Interviewer: What chemical problem does this site pose for a nanobody?

Designer: The target is a macro domain-containing protein from Paenibacillus, and the site combines a helical surface with neighbouring loops. Hydrophobic side chains lie among charged and polar groups, so a binder has to cover the former without stranding the latter away from water.

Interviewer: Here is the target sequence: MTVRIIKKDILRASENIIAHQVNCQAVMSSGVAKQIKQLYPKVYTEYLQFCLQNKESLLGKIQLVEIGRGTNKYVANLFGQQDFGGDGKKYTNDDALRNALNELCKFAQTNHYSIALPYRIGCDRGGGDWNVVSKMINDIFKDEEVTLYKFTP

And the starting nanobody, numbered sequentially rather than by an antibody scheme: QWQLVESGGGLVQAGGSLRLSCTASGFPVSGAIMGWYRQTAGNEREWVALIDTDGITYYADSVKGRFTISRDNAKNTVYLQMNSLKPEDTAVYYCTAIYSSRGSPFKPYWGQGTPVTVSS

Structure prediction before any mutation:
């Protein structure tokens, strides 16, 4: 198994790629997405530009944003949900998240990059089932170095 | 009907200042991501500045320290204060609003644009 879990803030991850799920509505208002917006304003502004420029659905796509010239460090925006909300409904589209994770895996394999994902990605505010999503991660990344970051107080 | 109307463009000497205004009708500017883009002939629109619904401001590197975006909710207006203007700031400036709400399609709105010419 090439997936491990660390109890640490994902924003302090040493991996080449910090990935997180985003909506297709250009909103980073909560959770990991809000923290990324605050720490890396470039990621938010590029995410907004990406949403503005695309006339077709972004669902299932990824966007890589380099966070420092020549650092080989990226934030990956994974378009795993169309909408957003804090009302307990399911916003995660399992097929879209699967497609986005597959695209991320291909990028990482091509460049030999390591990946940091939030523990329970798509499952808290996104309303996804962690049993489904964790299996998806294990299946897709069985040949890759992936670390799940579990932030606990 | 949602509208964005820009004003304040014109001719100014290099080193000078202009203040662009963008007044919205049909929706509150506080509920939208408001921004400024600019365009020169033959090129794609270039992002300049934005202000989000929380009032946090963001700037393109080319304008940081010279331009300031602000919002007056009472007048339903967004401003772009442009200082230390350079000839390369010459463009048509467009106000945009991105109103993202649950269940609604992503739909950016654009003004007609206001031309700015900076003479050398």
């Amino acid at each position: 198994m090439t997936v491990r879990i660390i109890k640490k803030d994902i924003l302090r991850a040493s991996e080449n790629i910090i990935a997180h799920q985003v909506n297709c509505q250009a909103v980073m208002s909560s959770g990991v997405a809000k923290q990324i917006k605050q720490l890396y304003p470039k990621v938010y502004t590029e995410y907004l530009q990406f949403c503005l420029q695309n006339k077709e659905s972004l669902l299932g796509k990824i966007q890589l944003v380099e966070i420092g010239r020549g650092t080989n460090k990226y934030v990956a925006n994974l378009f795993g949900q169309q909408d957003f909300g804090g009302d307990g409904k399911k916003y995660t589209n399992d097929d879209a998240l699967r497609n986005a994770l597959n695209e991320l895996c291909k990028f990482a394999q091509t460049n030999h990059y390591s990946i940091a994902l939030p523990y329970r990605i798509g499952c808290d505010r996104g309303g996804g089932d962690w049993n489904v999503v964790s299996k998806m991660i294990n299946d897709i990344f069985k040949d890759e170095e992936v670390t799940l970051y579990k932030f606990t107080p | 009907q949602w509208q964005l109307v820009e004003s304040g463009g014109g001719l100014v000497q290099a080193g000078g200042s202009l203040r662009l205004s963008c007044t919205a009708s049909g929706f509150p500017v506080s509920g939208a991501i408001m921004g400024w883009y600019r365009q020169t002939a033959g090129n794609e629109r270039e992002w300049v500045a934005l202000i989000d619904t929380d009032g946090i401001t963001y700037y393109a590197d080319s304008v940081k320290g010279r331009f300031t975006i602000s919002r007056d909710n009472a007048k339903n207006t967004v401003y772009l204060q442009m200082n230390s203007l350079k000839p390369e700031d010459t463009a048509v400036y467009y106000c945009t609003a991105i109103y993202s709400s649950r269940g609604s399609p992503f739909k950016p709105y654009w003004g007609q644009g206001t031309p700015v010419t900076v003479s050398s």

What kind of evidence is there?

Designer: Every structure and every shift in binding is computed, and none has been checked by measurement.

Interviewer: The first trial is S104R, in the binder's CDR3. What happens?

Designer: Computed binding stays about the same. Serine and arginine both hydrogen-bond to target Q25 through their backbone, which may be why the side chain matters little. Binder G103 gains a backbone hydrogen bond to target D83 without evident benefit, and the parent sequence, meaning the best design so far, keeps S104.

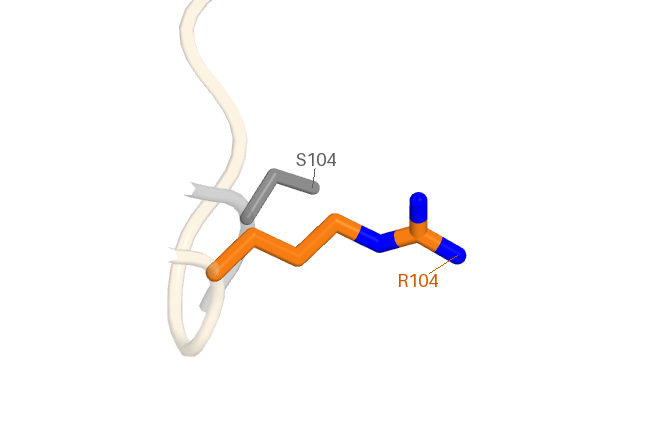
S104R is shown with the old side chain gray and the new one orange; target residues, blue in close-ups, are too distant to be drawn here. Each close-up shows one of several predicted models, with close polar atoms joined by dashes; some don't hold up in repeat predictions, and the text doesn't count them.

Interviewer: What about Y58H, in CDR2?

Designer: It ranks worse. Tyrosine rests against target P41, Y44 and T45 on the helical surface, while histidine keeps P41 and T45 but loses Y44. The smaller, more polar ring probably covers this patch less well, and Y58 stays.

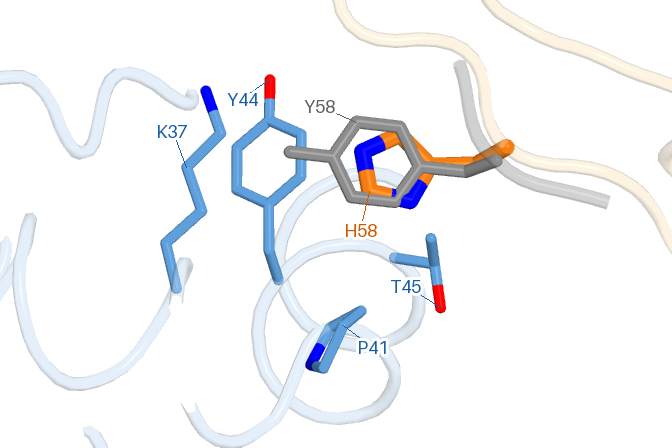
Y58H is shown with target K37, P41, Y44 and T45.

Interviewer: Also in CDR2, how does D52F fare?

Designer: Predicted affinity falls sharply. The aspartate forms a salt bridge with target K37, and phenylalanine replaces its negative charge with a bulky, neutral ring. The mutant cannot be placed reliably on the target, so blaming the lost charge pair is an inference.

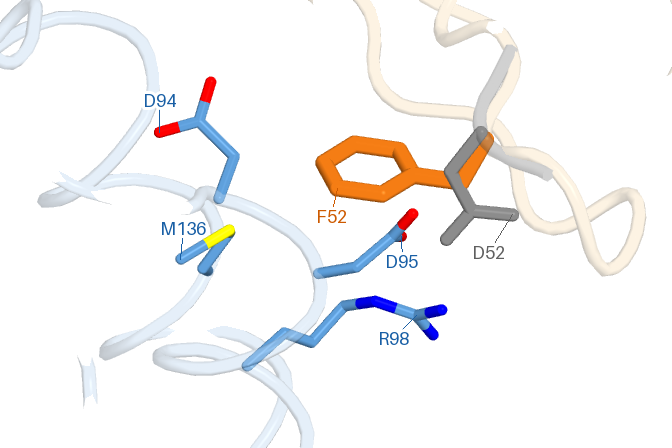
D52F is shown with the old binder laid onto the new pose, beside target D94, D95, R98 and M136.

Interviewer: And F106W, in CDR3?

Designer: The modelled interface deteriorates badly. Phenylalanine fits against target Q25, A26, C51 and L52, where a loop meets the helix. Tryptophan yields no trustworthy pose, which suggests that its larger ring system does not fit this junction.

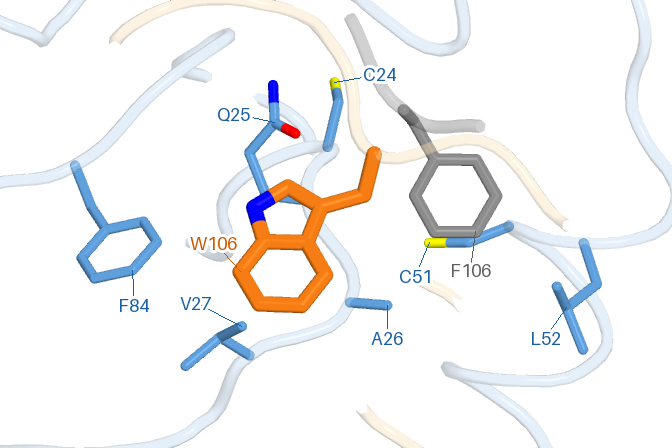
F106W appears among target C24, Q25, A26, V27, C51, L52 and F84.

Interviewer: What does D52Q do?

Designer: Computed binding goes down a long way, and the binding geometry is again uncertain. Glutamine is polar, but it is longer than aspartate and has no charge to pair with target K37. Polarity alone appears insufficient here.

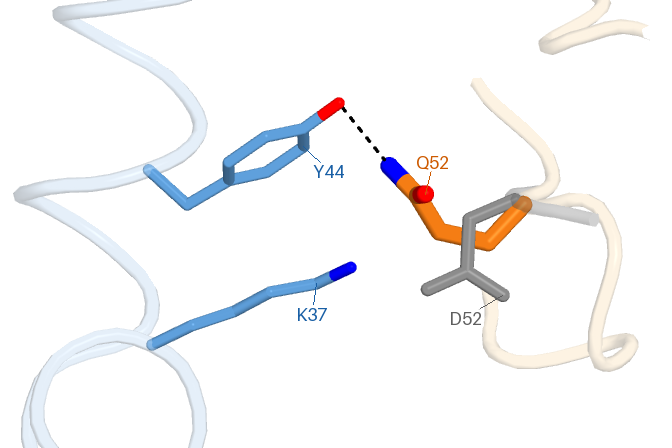
D52Q is shown beside target K37 and Y44.

Interviewer: How does Y58N compare with the parent sequence?

Designer: It ranks far worse. No dependable pose emerges, so the new contacts are unknown, but a short amide is unlikely to replace the broad face that tyrosine lays on target P41, Y44 and T45. The parent sequence is still the starting design.

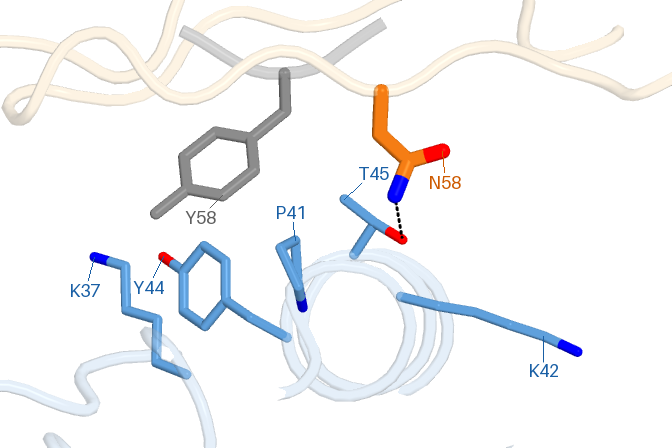
Y58N is drawn with target K37, P41, K42, Y44 and T45.

Interviewer: What comes of I98F, in CDR3?

Designer: Predicted affinity holds roughly level, and the mutation is not kept. Either hydrophobic side chain lies against target L48 and L52. Elsewhere, binder G103 gains its backbone hydrogen bond to target D83, while binder R102 loses its salt bridge to target D87 and its hydrogen bond and packing with target Y91. These changes may offset one another, or simply count for little.

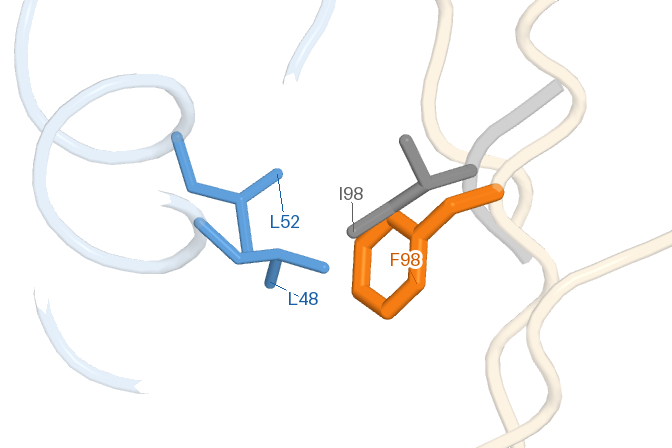
I98F is shown next to target L48 and L52.

Interviewer: Further along CDR3, what about S101Q?

Designer: Computed binding goes up, and S101Q enters the parent sequence. Serine has no consistent contact with the target, whereas the longer glutamine just brushes target Q25 and D83. The bond from binder G103 to target D83 also appears, but it does so in neutral trials too, so it is unlikely to explain the gain alone. Glutamine may help CDR3 settle against the target's loops.

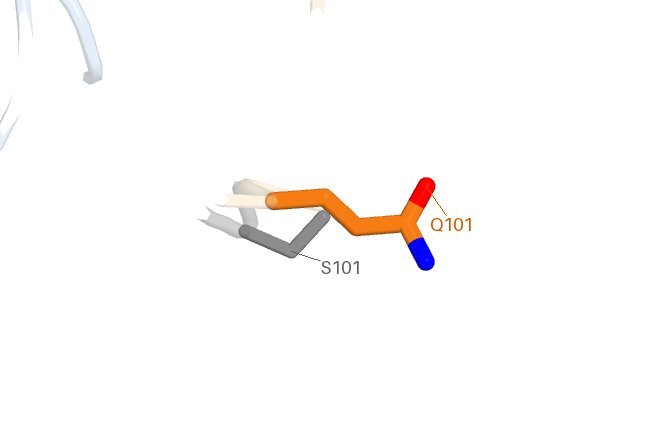
S101Q is shown with no target residue near enough to draw.

Interviewer: With Q101 in place, what does Y58H do?

Designer: Predicted affinity falls steeply, so tyrosine remains. This time histidine touches target P41, Y44 and T45 just as tyrosine does, and the contacts do not explain the drop. Reaching the same neighbours need not mean packing against them equally well.

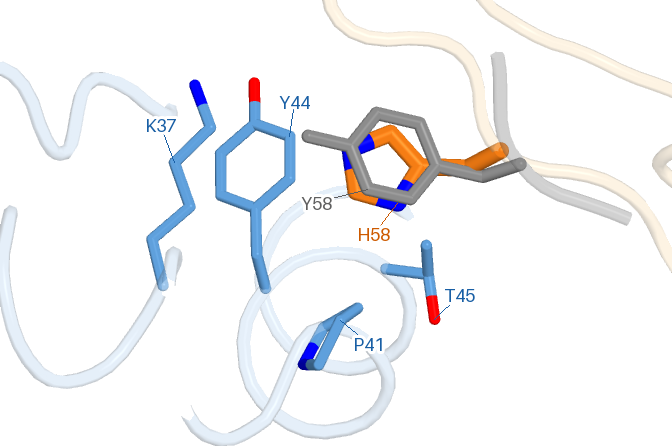
Y58H in the Q101 background is shown with target K37, P41, Y44 and T45.

Interviewer: And D52I on the same parent sequence?

Designer: That mutation ranks far worse. Isoleucine lies against target K37 and Y44 but cannot form the salt bridge, and a hydrogen bond gained between binder Y37 and target Q49 does not compensate. Aromatic, amide and aliphatic replacements all fare badly, which points to the negative charge as the important feature.

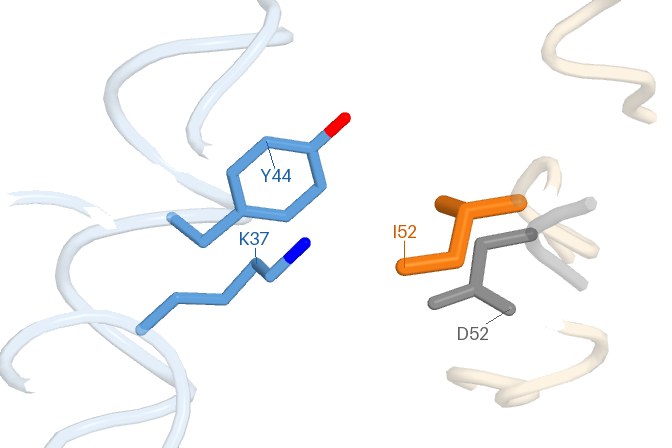
D52I appears alongside target K37 and Y44.

Interviewer: Moving to CDR1, how does I33V fare?

Designer: The modelled interface improves, and V33 is carried forward with Q101. Isoleucine sits against target L48, while valine, one carbon smaller, only grazes L48 and Y44. Binder D52 now also packs against target Y44. Trimming this side chain may let its neighbours seat more closely, even though its own contact becomes lighter.

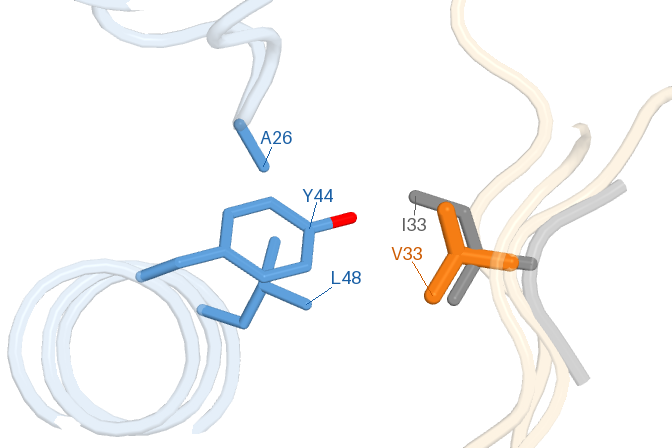
I33V is shown with target A26, Y44 and L48.

Interviewer: What is the effect of R102L, in CDR3?

Designer: Computed binding goes down, so R102 stays. Arginine lies along target F84 and Y91 and pairs with target D87, whereas leucine only skims target F84 and G85. Binder G103 loses its backbone hydrogen bond to target D83, although binder F106 gains one to target Q25. A branched hydrophobic side chain may sit poorly against this largely polar loop.

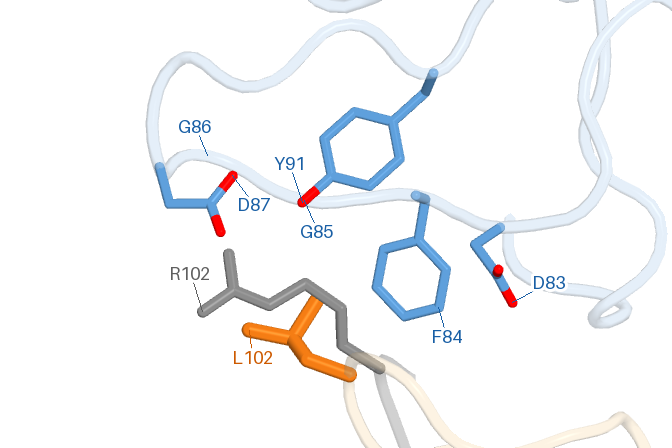
R102L is drawn beside target D83, F84, G85, G86, D87 and Y91.

Interviewer: What does S104R do now that V33 and Q101 are present?

Designer: It ranks about level with the parent sequence and is set aside. The backbone hydrogen bond to target Q25 persists with either residue. In both backgrounds, this position seems to contribute through its main chain.

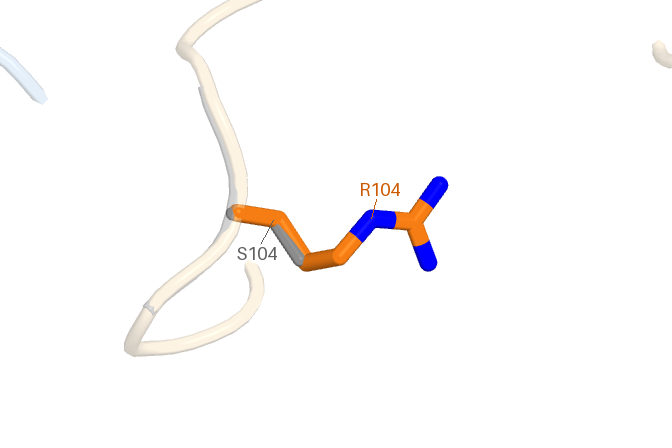
S104R in the V33 and Q101 background is shown with no target residue in drawing range.

Interviewer: How about T96R, at the base of CDR3?

Designer: Predicted affinity falls by a large margin, and threonine is retained. Both residues make only glancing contact with target L52, but packing is lost elsewhere: binder L50 with target T45, binder D52 with target Y44, and binder I98 with target A26. Accommodating the long, charged arginine plausibly shifts the wider binding face.

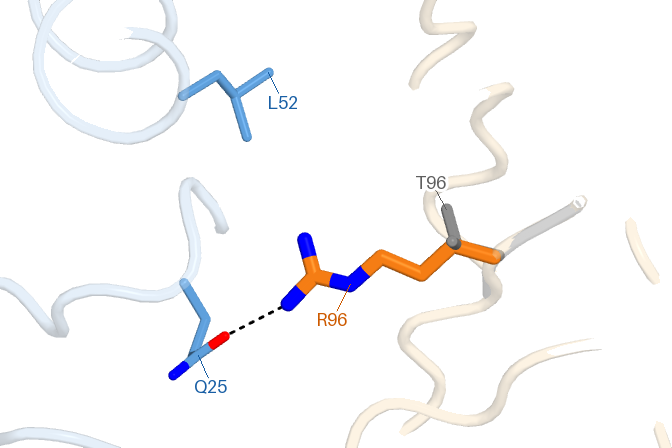
T96R is shown with the old binder laid onto the new pose, near target Q25 and L52.

Interviewer: Toward the other end of CDR3, what does P108V do?

Designer: Predicted affinity rises, and V108 joins the parent sequence. Proline and valine both rest on target L52, so the visible differences lie elsewhere. Binder Q101 and F106 gain backbone hydrogen bonds to target Q25, and F106 also reaches target C24, while binder L50 and I98 lose contact with target T45 and A26, respectively. Removing proline's backbone constraint may let the loop fit better while valine preserves the hydrophobic contact.

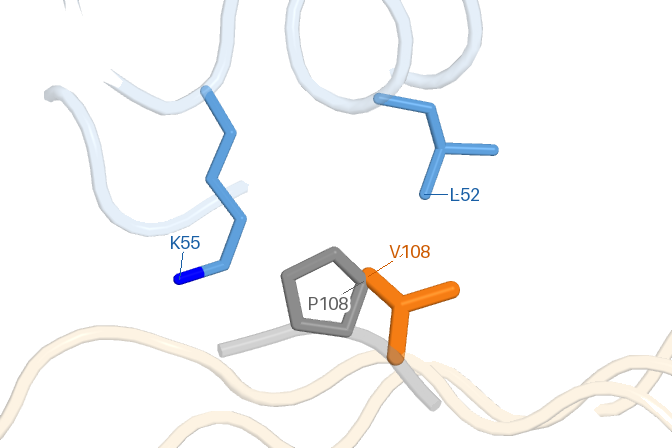
P108V appears with target L52 and K55.

Interviewer: And R102S?

Designer: Computed binding is essentially unchanged, so the parent sequence keeps arginine. Serine gives up the salt bridge to target D87 but, like arginine, packs against target F84 and hydrogen-bonds to its backbone. Taken with the leucine trial, this suggests that a polar fit at F84 matters more than the charge.

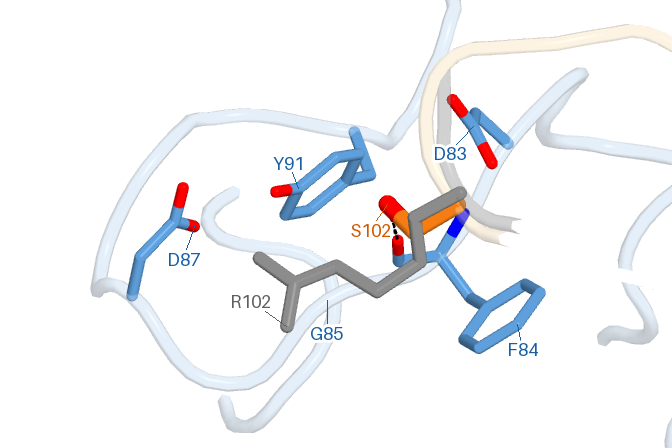
R102S is shown with target D83, F84, G85, D87 and Y91.

Interviewer: Which design ranks best overall?

Designer: The one carrying I33V, S101Q and P108V. It ranks far better than the start, and its interface is predicted with confidence.

Its sequence is: QWQLVESGGGLVQAGGSLRLSCTASGFPVSGAVMGWYRQTAGNEREWVALIDTDGITYYADSVKGRFTISRDNAKNTVYLQMNSLKPEDTAVYYCTAIYSQRGSPFKVYWGQGTPVTVSS

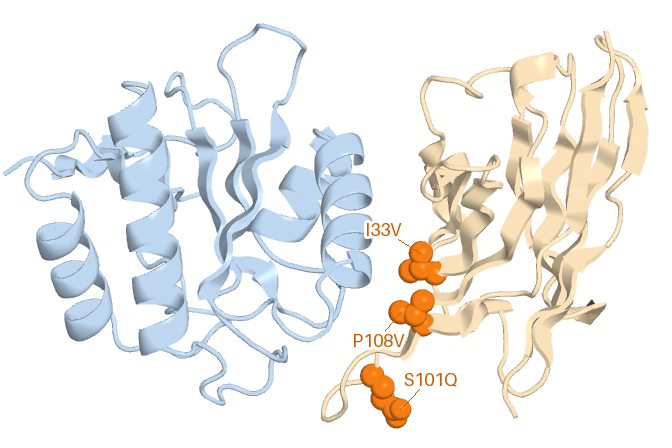
The whole final complex is shown with the target pale blue, the binder pale orange and the side chains at I33V, S101Q and P108V as orange spheres.

Interviewer: So what does this target want from a binder?

Designer: On the helical surface, the predictions favor aspartate at binder position 52 to pair with target K37, and tyrosine at 58 to cover target P41, Y44 and T45. Around them, the binder's framework residues Y37 and W47, together with L50, I98 and V108, supply aromatic and aliphatic packing along target T45, L48, Q49 and L52. Valine is preferred to isoleucine at 33 and to proline at 108.

At the target's loops, they favor phenylalanine at binder position 106, glutamine at 101, and a CDR3 backbone able to hydrogen-bond to target Q25 and D83. Binder positions 102 and 104 accept serine or arginine, and 98 accepts isoleucine or phenylalanine. The predictions argue against a neutral residue at 52, smaller polar replacements at 58, tryptophan at 106, leucine at 102 and arginine at 96.